Single-residue and combined edits in a helical minibinder against a tetratricopeptide repeat protein

A tryptophan on a helix, with leucines and a tyrosine close by, is the most distinctive feature of the site considered here. It belongs to a tetratricopeptide (TPR) repeat protein from Pseudoteredinibacter, of which the sequence below may be a single domain. TPR proteins are built from repeated pairs of helices, and they commonly bind partners.

Target sequence: MSLDSNIAHQIEELCDRGYQLYDEQSYEAALRVFYQAWLKLPKPQAQYQQAAWVLTAIGDSYYKLSNYSQSIEALNSALHCPGGQLAFIHTRLAQAYYESGDKNSSAEHFQKAEEMDPKQTQKLAPKYRLFIKNNRLKR

The binder was a 72-residue helical minibinder.

Starting design: MLKELIKKAKTKEEKRKVIEIIYDEILKEAPGWSEEEKFDKLVDIFIKYKLPSSGEGLEFFQELIEEFKKER

Computed backbone of the complex, before any changes:
């Protein structure tokens, strides 16, 4: 079901504002704006692709705060929204799982990210690129 | 302390009650705050105490906020 155009525009404006704060490294302030964007979604929220956008933004912000468990929760939910199976979400999940110590889930999501877009892992920090090289799955 | 209350709440109903207690205690401690200030504080509590951030958790959060707005 498509989202009302006025609501969709409001979510886009909030996400733009939240990402401005995110880019300034004000991640807690960004989260407040992204949570407000979530409030604009009609229930059930997860049926809209805009929910995937907002959940990804929430997950990215939690990742930057080193809150990896909440980052993983939000990003996994984004994957299950319409249009949410995106390579960059798998990349961020893999990074969050790596930092949380779940190396098996990390490797699985890096593999999925590379399968969807081979360039997803090329500019990552050296620790992730080395990890991917050493743990590349044969199955 | 708050983490442990969340941990003990198993059902959706129990979790909702815990969140309502948290929100009511915020309102008692911050009389005169705008609805935006109360909302920001609740988000800060979600961040600090690692409350659920899944799509289902956020739907529950929104339902709770909508219930409190109706009382006002």
């Amino acid at each position: 079901m498509s989202l009302d155009s006025n609501i969709a525009h409001q979510i886009e404006e909030l996400c733009d504002r939240g990402y401005q704060l995110y880019d300034e490294q004000s991640y807690e302030a960004a989260l407040r704006v992204f949570y407000q964007a979530w409030l604009k979604l009609p229930k059930p929220q997860a049926q809209y692709q805009q929910a995937a956008w907002v959940l990804t933004a929430i997950g990215d912000s939690y990742y930057k705060l080193s809150n990896y468990s909440q980052s993983i929760e939000a990003l996994n939910s984004a994957l299950h929204c319409p249009g949410g199976q995106l390579a960059f979400i798998h990349t961020r999940l893999a990074q969050a799982y790596y930092e949380s110590g779940d190396k098996n889930s990390s490797a699985e999501h890096f593999q999925k990210a590379e399968e969807m877009d081979p360039k997803q892992t090329q500019k990552l920090a050296p620790k992730y690129r080395l990890f991917i090289k050493n743990n590349r799955l044969k199955r | 302390m708050l983490k442990e209350l969340i941990k003990k709440a198993k059902t959706k109903e129990e979790k909702r009650k815990v969140i309502e207690i948290i929100y009511d205690e915020i309102l008692k401690e911050a009389p005169g705050w705008s609805e935006e200030e109360k909302f920001d504080k609740l988000v800060d509590i979600f961040i600090k105490y690692k409350l659920p951030s899944s799509g289902e958790g956020l739907e529950f959060f929104q339902e709770l906020i909508e219930e409190f707005k109706k009382e006002r």

The tryptophan is W38. Around it the target offered a greasy patch (L31, Y35, L39, L55, I58, Y62) bordered by polar and charged groups: R32 and K43 on one side, N67, Q70 and E73 on the other. The starting binder was modelled with helix 3 and helix 4 against this surface. F39, V43 and I47 of helix 3 and L58 and F61 of helix 4 supplied nonpolar contacts, D44 paired with R32, E66 paired with K43, and the loop between the helices (K50 to S54) ran past Q70 and E73. Everything reported here, structure and outcome alike, was computed by a model, and nothing was measured at the bench. Each mutant was compared with the current lead, which changed only when a mutant was favored over it.

1. The first mutant carried the edit F61M. F61 sits on helix 4 of the binder, where its ring lay against the target's Y35 and L39. The calculation disfavored the edit, and the starting design remained the current lead. No dependable placement was predicted for M61, so its contacts cannot be read. Methionine is nonpolar and of similar length, but it has no aromatic ring, and that loss beside Y35 may account for the result.

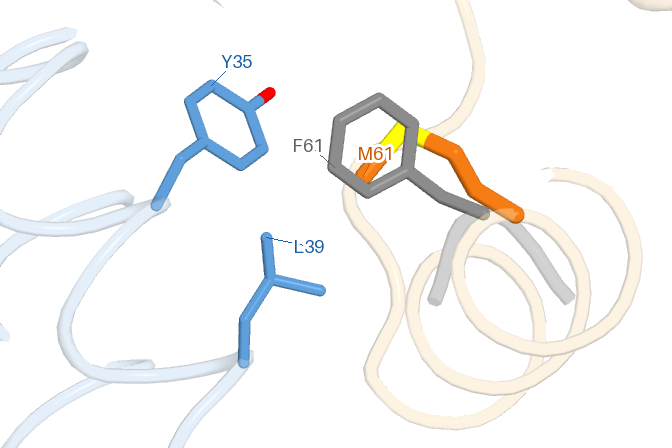
Close-up of F61M, with the old side chain in gray, the new one in orange and the target's Y35 and L39 in blue. Dashes in these pictures mark polar contacts in a single prediction; a bond that most other predictions lack is treated as absent in the text.

2. Four edits were then combined: F39H + D40F + D44T + L51I. On helix 3, F39 had packed against the target's Y35, Q36 and L39, D40 had rested on R32, and D44 had formed a salt bridge with R32. L51, in the loop, had bonded to Q70 through its backbone. This mutant was strongly disfavored, and none of its edits was kept. The new side chains had no reliable modelled positions. Replacing two acids near R32 removed negative charge that suited it, a plausible contributor, though the four effects cannot be separated.

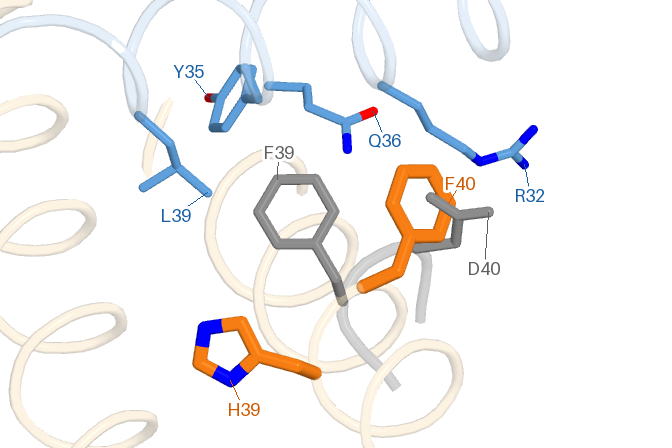
Close-up of D40F and F39H, with the variant laid onto the earlier design's pose, beside the target's R32, Y35, Q36 and L39.

3. The edit L51Y changed the same loop residue alone. In the current lead, still the starting design, the recorded contact of L51 was a hydrogen bond from its backbone to the target's Q70. The calculation was neutral, placing the mutant about level with the lead, and L51 was retained. Y51 kept the backbone bond. Elsewhere, E63 of the binder gained a salt bridge with K43, while F46 lost its backbone bond to Q70. Because the bond at position 51 does not depend on the side chain, tolerance of tyrosine there is unsurprising.

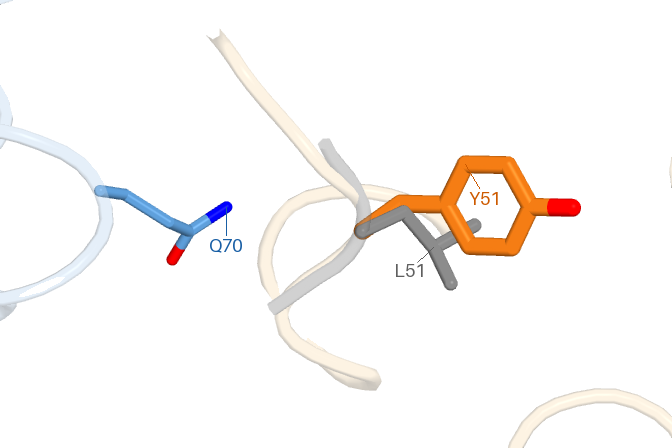
Close-up of L51Y beside the target's Q70.

4. In F61V, the helix 4 phenylalanine that covered the target's Y35 and L39 was exchanged for a short, branched residue. The mutant was disfavored, and F61 stayed in the lead. The model gave no trustworthy position for V61. Valine is smaller than phenylalanine and lacks its ring, so it probably covered less of the nonpolar surface formed by Y35 and L39.

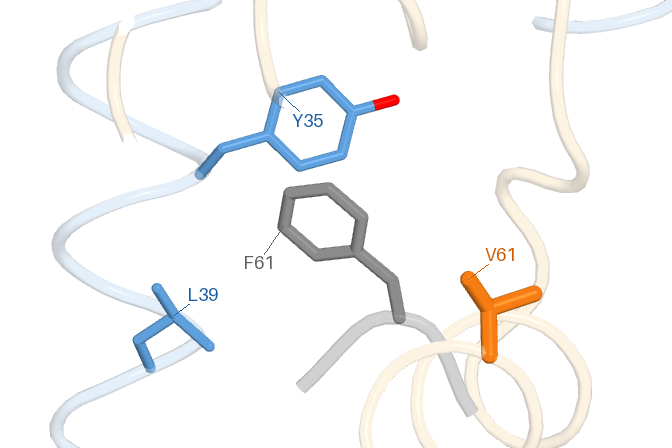
Close-up of F61V beside the target's Y35 and L39.

5. The next mutant joined L51E + E59Q + F61L + Q62F. L51 held Q70 through its backbone; E59, on helix 4, made only slight contact with the target's W38 and Q45; F61 packed on Y35 and L39; and Q62 lay on L39 and K43 while hydrogen bonding to Q45. The combination was strongly disfavored by the calculation and was dropped. No settled contacts were predicted for the four new residues. One possible factor is that phenylalanine at position 62 cannot replace glutamine's side-chain hydrogen bond to Q45, but the blame cannot be assigned among the edits.

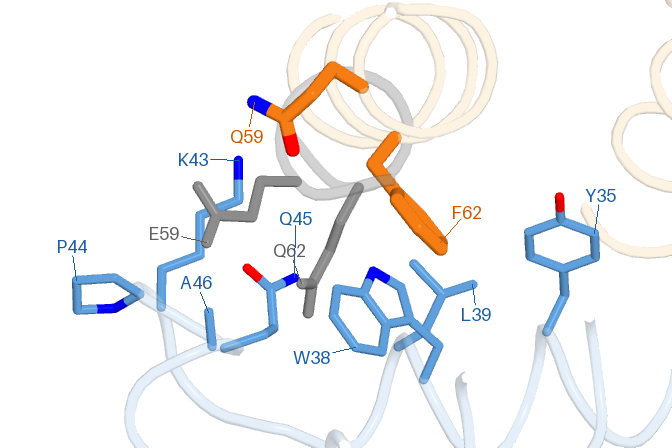
Close-up of Q62F and E59Q beside the target's Y35, W38, L39, K43, P44, Q45 and A46.

6. K50Y altered the binder's loop just after helix 3, where the long chain of K50 had packed on the target's Q70. The calculation strongly disfavored this single edit, and K50 was kept. Y50 could not be placed with any assurance. Tyrosine exchanges a flexible, charged chain for a bulky ring, which may fit poorly beside polar Q70, although the contacts alone do not explain so large a drop.

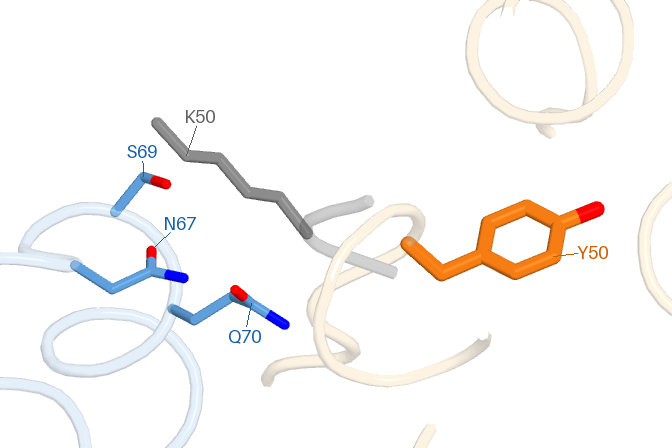
Close-up of K50Y, with the variant laid onto the earlier design's pose, beside the target's N67, S69 and Q70.

7. S54G removed a small polar side chain from the loop leading into helix 4. S54 had only grazed the target's E73 and S77. The edit was favored, and the mutant became the current lead, carrying G54 forward. G54 still made only light contact, now with E73, A74 and S77, while I47 of helix 3 gained a backbone hydrogen bond to N67. Glycine's lack of a side chain may have let the loop settle more easily against the target.

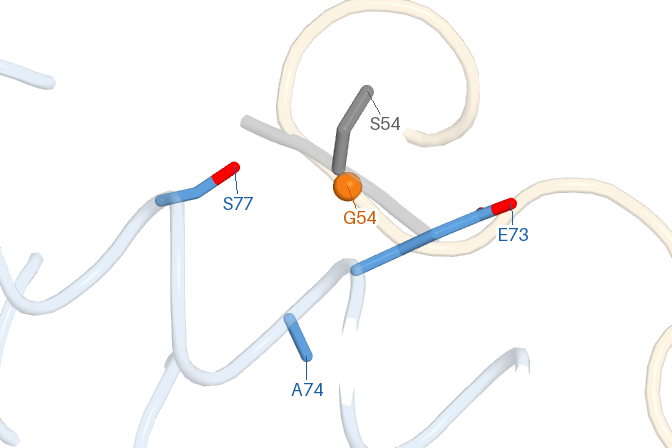
Close-up of S54G beside the target's E73, A74 and S77.

8. F46M was made on the lead containing G54. F46 lies near the end of helix 3, and its listed contact was a backbone hydrogen bond to the target's Q70. The mutant was disfavored, so F46 remained. M46 preserved the bond to Q70, and K50 gained a hydrogen bond to N67, but I47 lost its backbone bond to that same residue. Since the bond at position 46 survived, the penalty must have come from elsewhere; loss of the aromatic ring is one candidate.

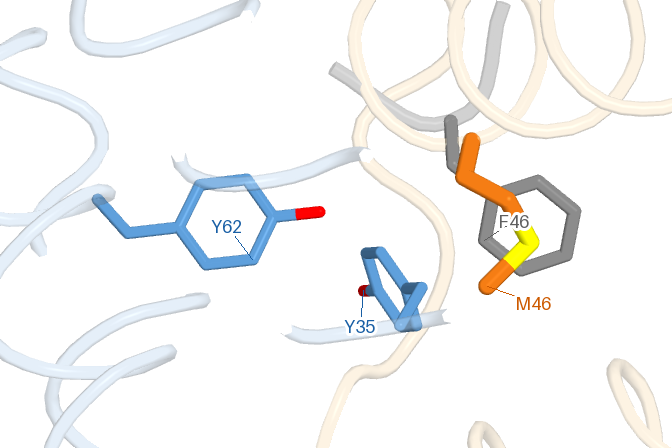
Close-up of F46M beside the target's Y35 and Y62.

9. L58V shortened a helix 4 side chain at the center of the site, where L58 had packed on the target's Y35, W38 and I58. The calculation scarcely distinguished the mutant from the current lead, and L58 was kept. V58 was modelled against W38 and L55, no longer against Y35 or I58. Both residues are nonpolar, which probably explains why the smaller one was tolerated.

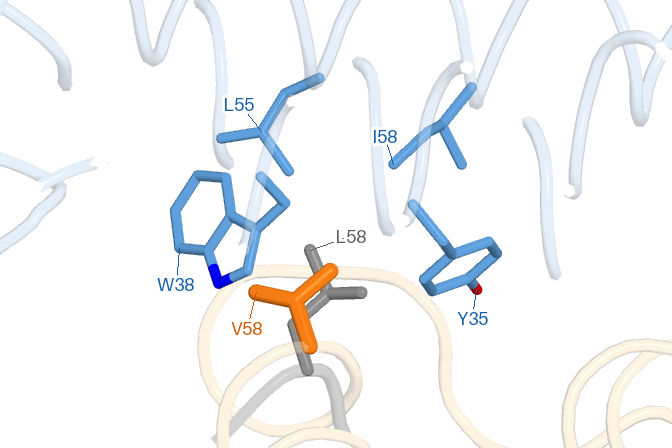
Close-up of L58V beside the target's Y35, W38, L55 and I58.

10. Four edits met in F39M + P52A + G54Y + F61Y. F39 packed on the target's Y35, Q36 and L39, and F61 on Y35 and L39. In the loop, P52 lightly touched E73, and G54 skimmed E73, A74 and S77. The mutant was strongly disfavored, leaving the lead unchanged. Its new side chains were not placed reliably. Tyrosine at position 54 put a large ring where glycine had none, so crowding is possible, but no single edit can be held responsible.

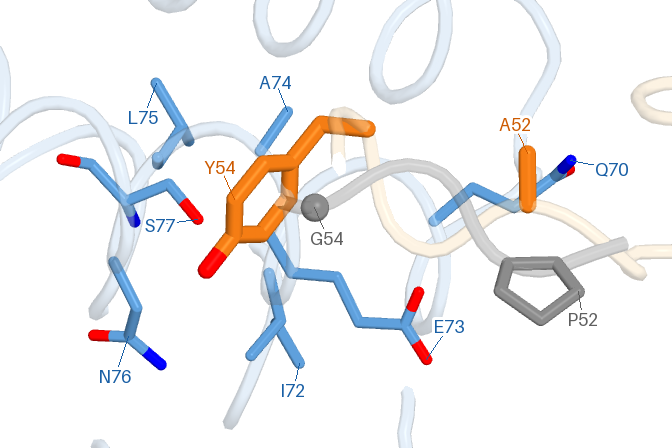
Close-up of G54Y and P52A, with the variant laid onto the earlier design's pose, beside the target's Q70, I72, E73, A74, L75, N76 and S77.

11. The mutant F39Y + V43I + D44L + I65M changed three helix 3 positions and one on helix 4. F39 packed on the target's Y35, Q36 and L39; V43 on L31, R32 and Y35; D44 formed a salt bridge with R32; and I65 had no steady contact. Again the calculation strongly disfavored the combination, and none of it was carried forward. The model left the new contacts unresolved. Leucine cannot pair with the positive charge of R32, a likely cost, though its share of the loss is unknown.

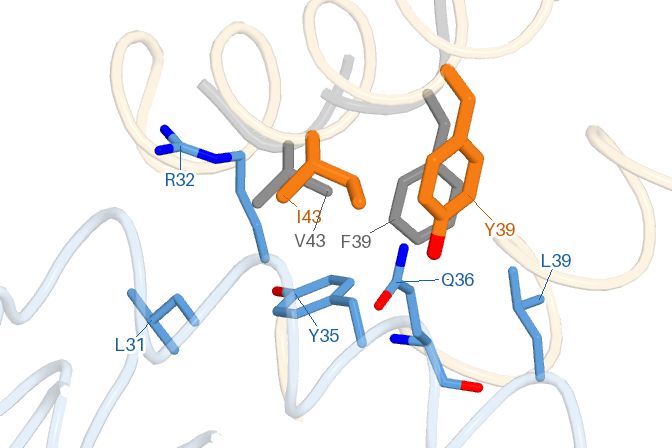
Close-up of F39Y and V43I beside the target's L31, R32, Y35, Q36 and L39.

12. L58W enlarged the central helix 4 residue that packed on the target's Y35, W38 and I58. This edit, made alone, was strongly disfavored, and L58 stayed. No firm position was predicted for W58. Tryptophan is nonpolar enough for the patch but much larger than leucine, so lack of room is the likelier problem.

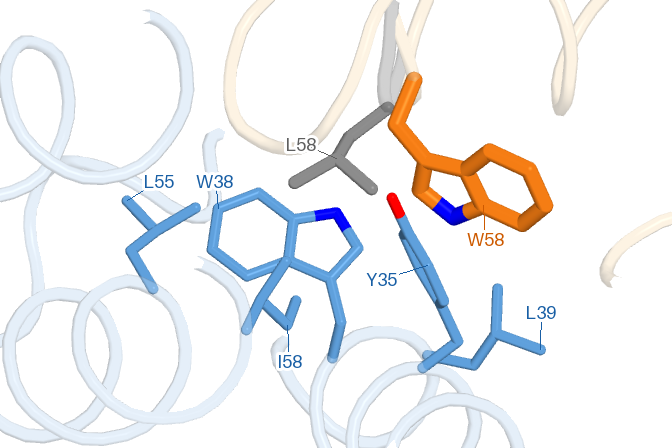
Close-up of L58W beside the target's Y35, W38, L39, L55 and I58.

13. S53K replaced a small loop residue with several contacts. S53 had packed on the target's Y62 and Q70, its side chain had hydrogen bonded to the backbone of Q70, and its own backbone had bonded to E73. The mutant was strongly disfavored, and S53 was retained. K53 had no dependable modelled placement. Lysine's charge might have been expected to suit nearby E73, so its bulk in a closely packed loop is the more plausible difficulty.

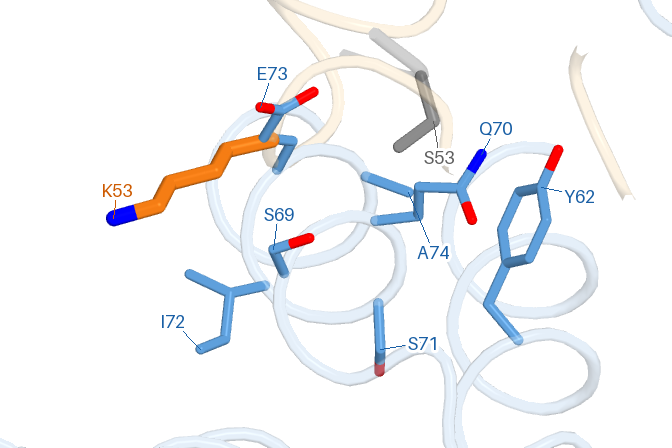
Close-up of S53K, with the variant laid onto the earlier design's pose, beside the target's Y62, S69, Q70, S71, I72, E73 and A74.

14. K3R lay on helix 1, away from the main contact helices, where K3 had made no steady contact with the target. The edit was favored, and R3 joined G54 in the new current lead. R3 was predicted to form a salt bridge with the target's E73. Two contacts disappeared: the backbone bond from I47 to N67 and the packing of Q62 on K43. Both lysine and arginine are positive, but arginine's larger charged group may have engaged E73 more readily.

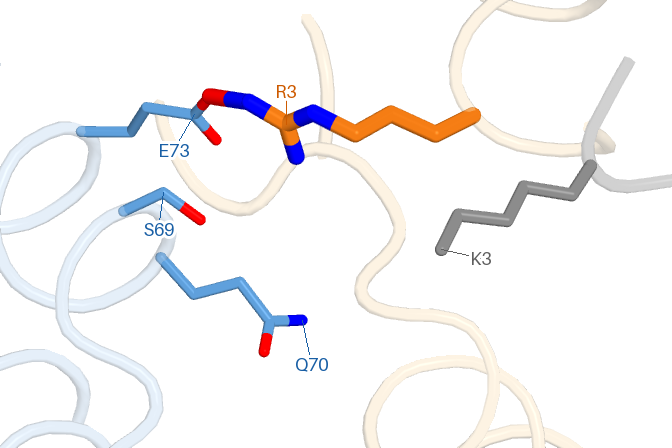
Close-up of K3R, with the old binder laid onto the new pose, beside the target's S69, Q70 and E73.

15. D40N + S53G + G55V + Q62T were introduced together. D40 packed on the target's R32; S53 touched Y62 and Q70 and hydrogen bonded to Q70 and E73; G55, at the start of helix 4, bonded to S77 through its backbone; and Q62 packed on L39 and bonded to Q45. The calculation favored the mutant, and all four edits entered the current lead. N40 still packed on R32, and G53 kept only its backbone bond to E73. V55 added contacts with A46, L55 and S77, while T62 hydrogen bonded to W38 and Q45. L58 also gained a backbone bond to W38, and E66 a salt bridge with K43. The added nonpolar contact of V55 may have helped, but the edits were not tested separately.

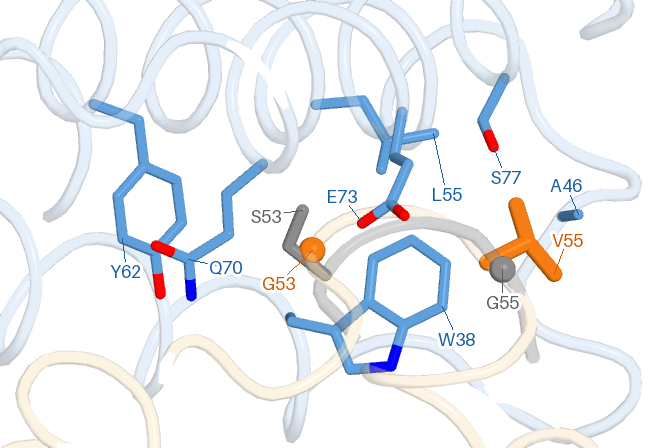
Close-up of S53G and G55V beside the target's W38, A46, L55, Y62, Q70, E73 and S77.

16. The last mutant combined F46L + K50R + L58W + E59M. F46 bonded to the target's Q70 through its backbone; K50 slightly touched N67 and Q70; L58 packed on Y35, W38, L55 and I58 and bonded to W38 through its backbone; and E59 brushed W38 and Q45. It was strongly disfavored, and the current lead stood. No new contact could be read with assurance. L58W had been strongly disfavored alone, so its size probably contributed here, while the other three edits remain unjudged.

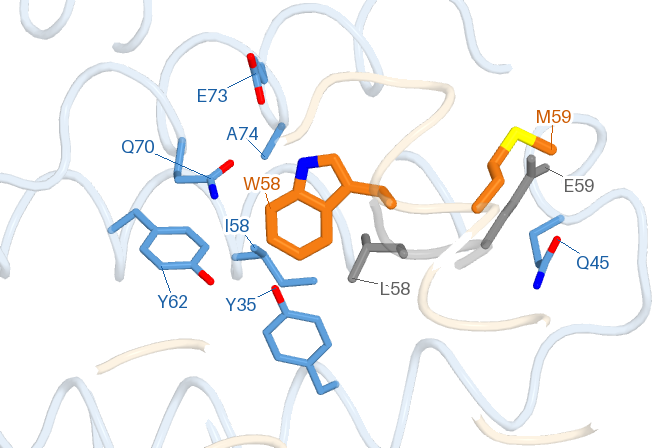
Close-up of L58W and E59M beside the target's Y35, Q45, I58, Y62, Q70, E73 and A74.

The best design overall was therefore the mutant from the fifteenth trial, which combined K3R, D40N, S53G, S54G, G55V and Q62T. The calculation strongly favored it over the starting design.

Final design: MLRELIKKAKTKEEKRKVIEIIYDEILKEAPGWSEEEKFNKLVDIFIKYKLPGGVEGLEFFTELIEEFKKER

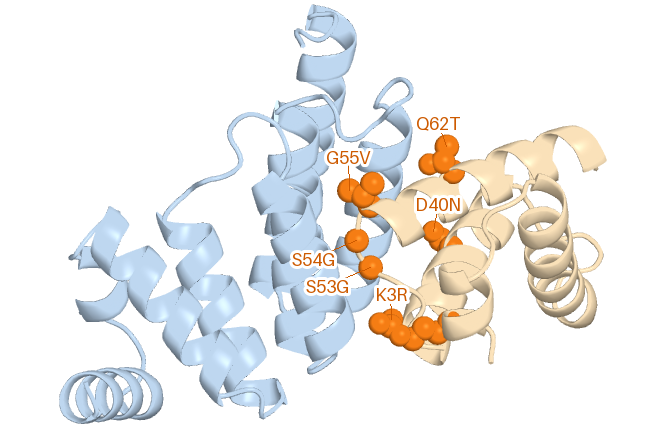
The whole final complex, with the target in pale blue, the binder in pale orange and the side chains that differ from the start as orange spheres.

Taken together, the predictions favor a binder that meets the greasy patch around W38 with nonpolar side chains of fitted size. Position 58 wants a medium one: leucine and valine were nearly equivalent, whereas tryptophan was strongly disfavored. Position 61 favors phenylalanine over methionine or valine against Y35 and L39; leucine and tyrosine appeared there only in disfavored combinations. F39, V43 and I47 supply the remaining nonpolar contacts on helix 3, but the first two were changed only within combinations and I47 never was.

At the edges, charge and polarity matter. An acid at position 44 suits R32, and one at 66 suits K43, although neither was tested alone. Arginine at position 3 is favored opposite E73. Position 62 appears to suit a polar residue that can reach Q45, again with the doubt that combined edits bring.

The loop beside Q70 and E73 favors small residues: glycine at 54 was favored alone, glycine at 53 within a favored combination, and lysine at 53 was strongly disfavored. K50 is best kept from becoming tyrosine, while position 51, which bonds through its backbone, tolerated one. What the predictions advise against, then, is bulk in the loop or at position 58, and the loss of the ring at position 61.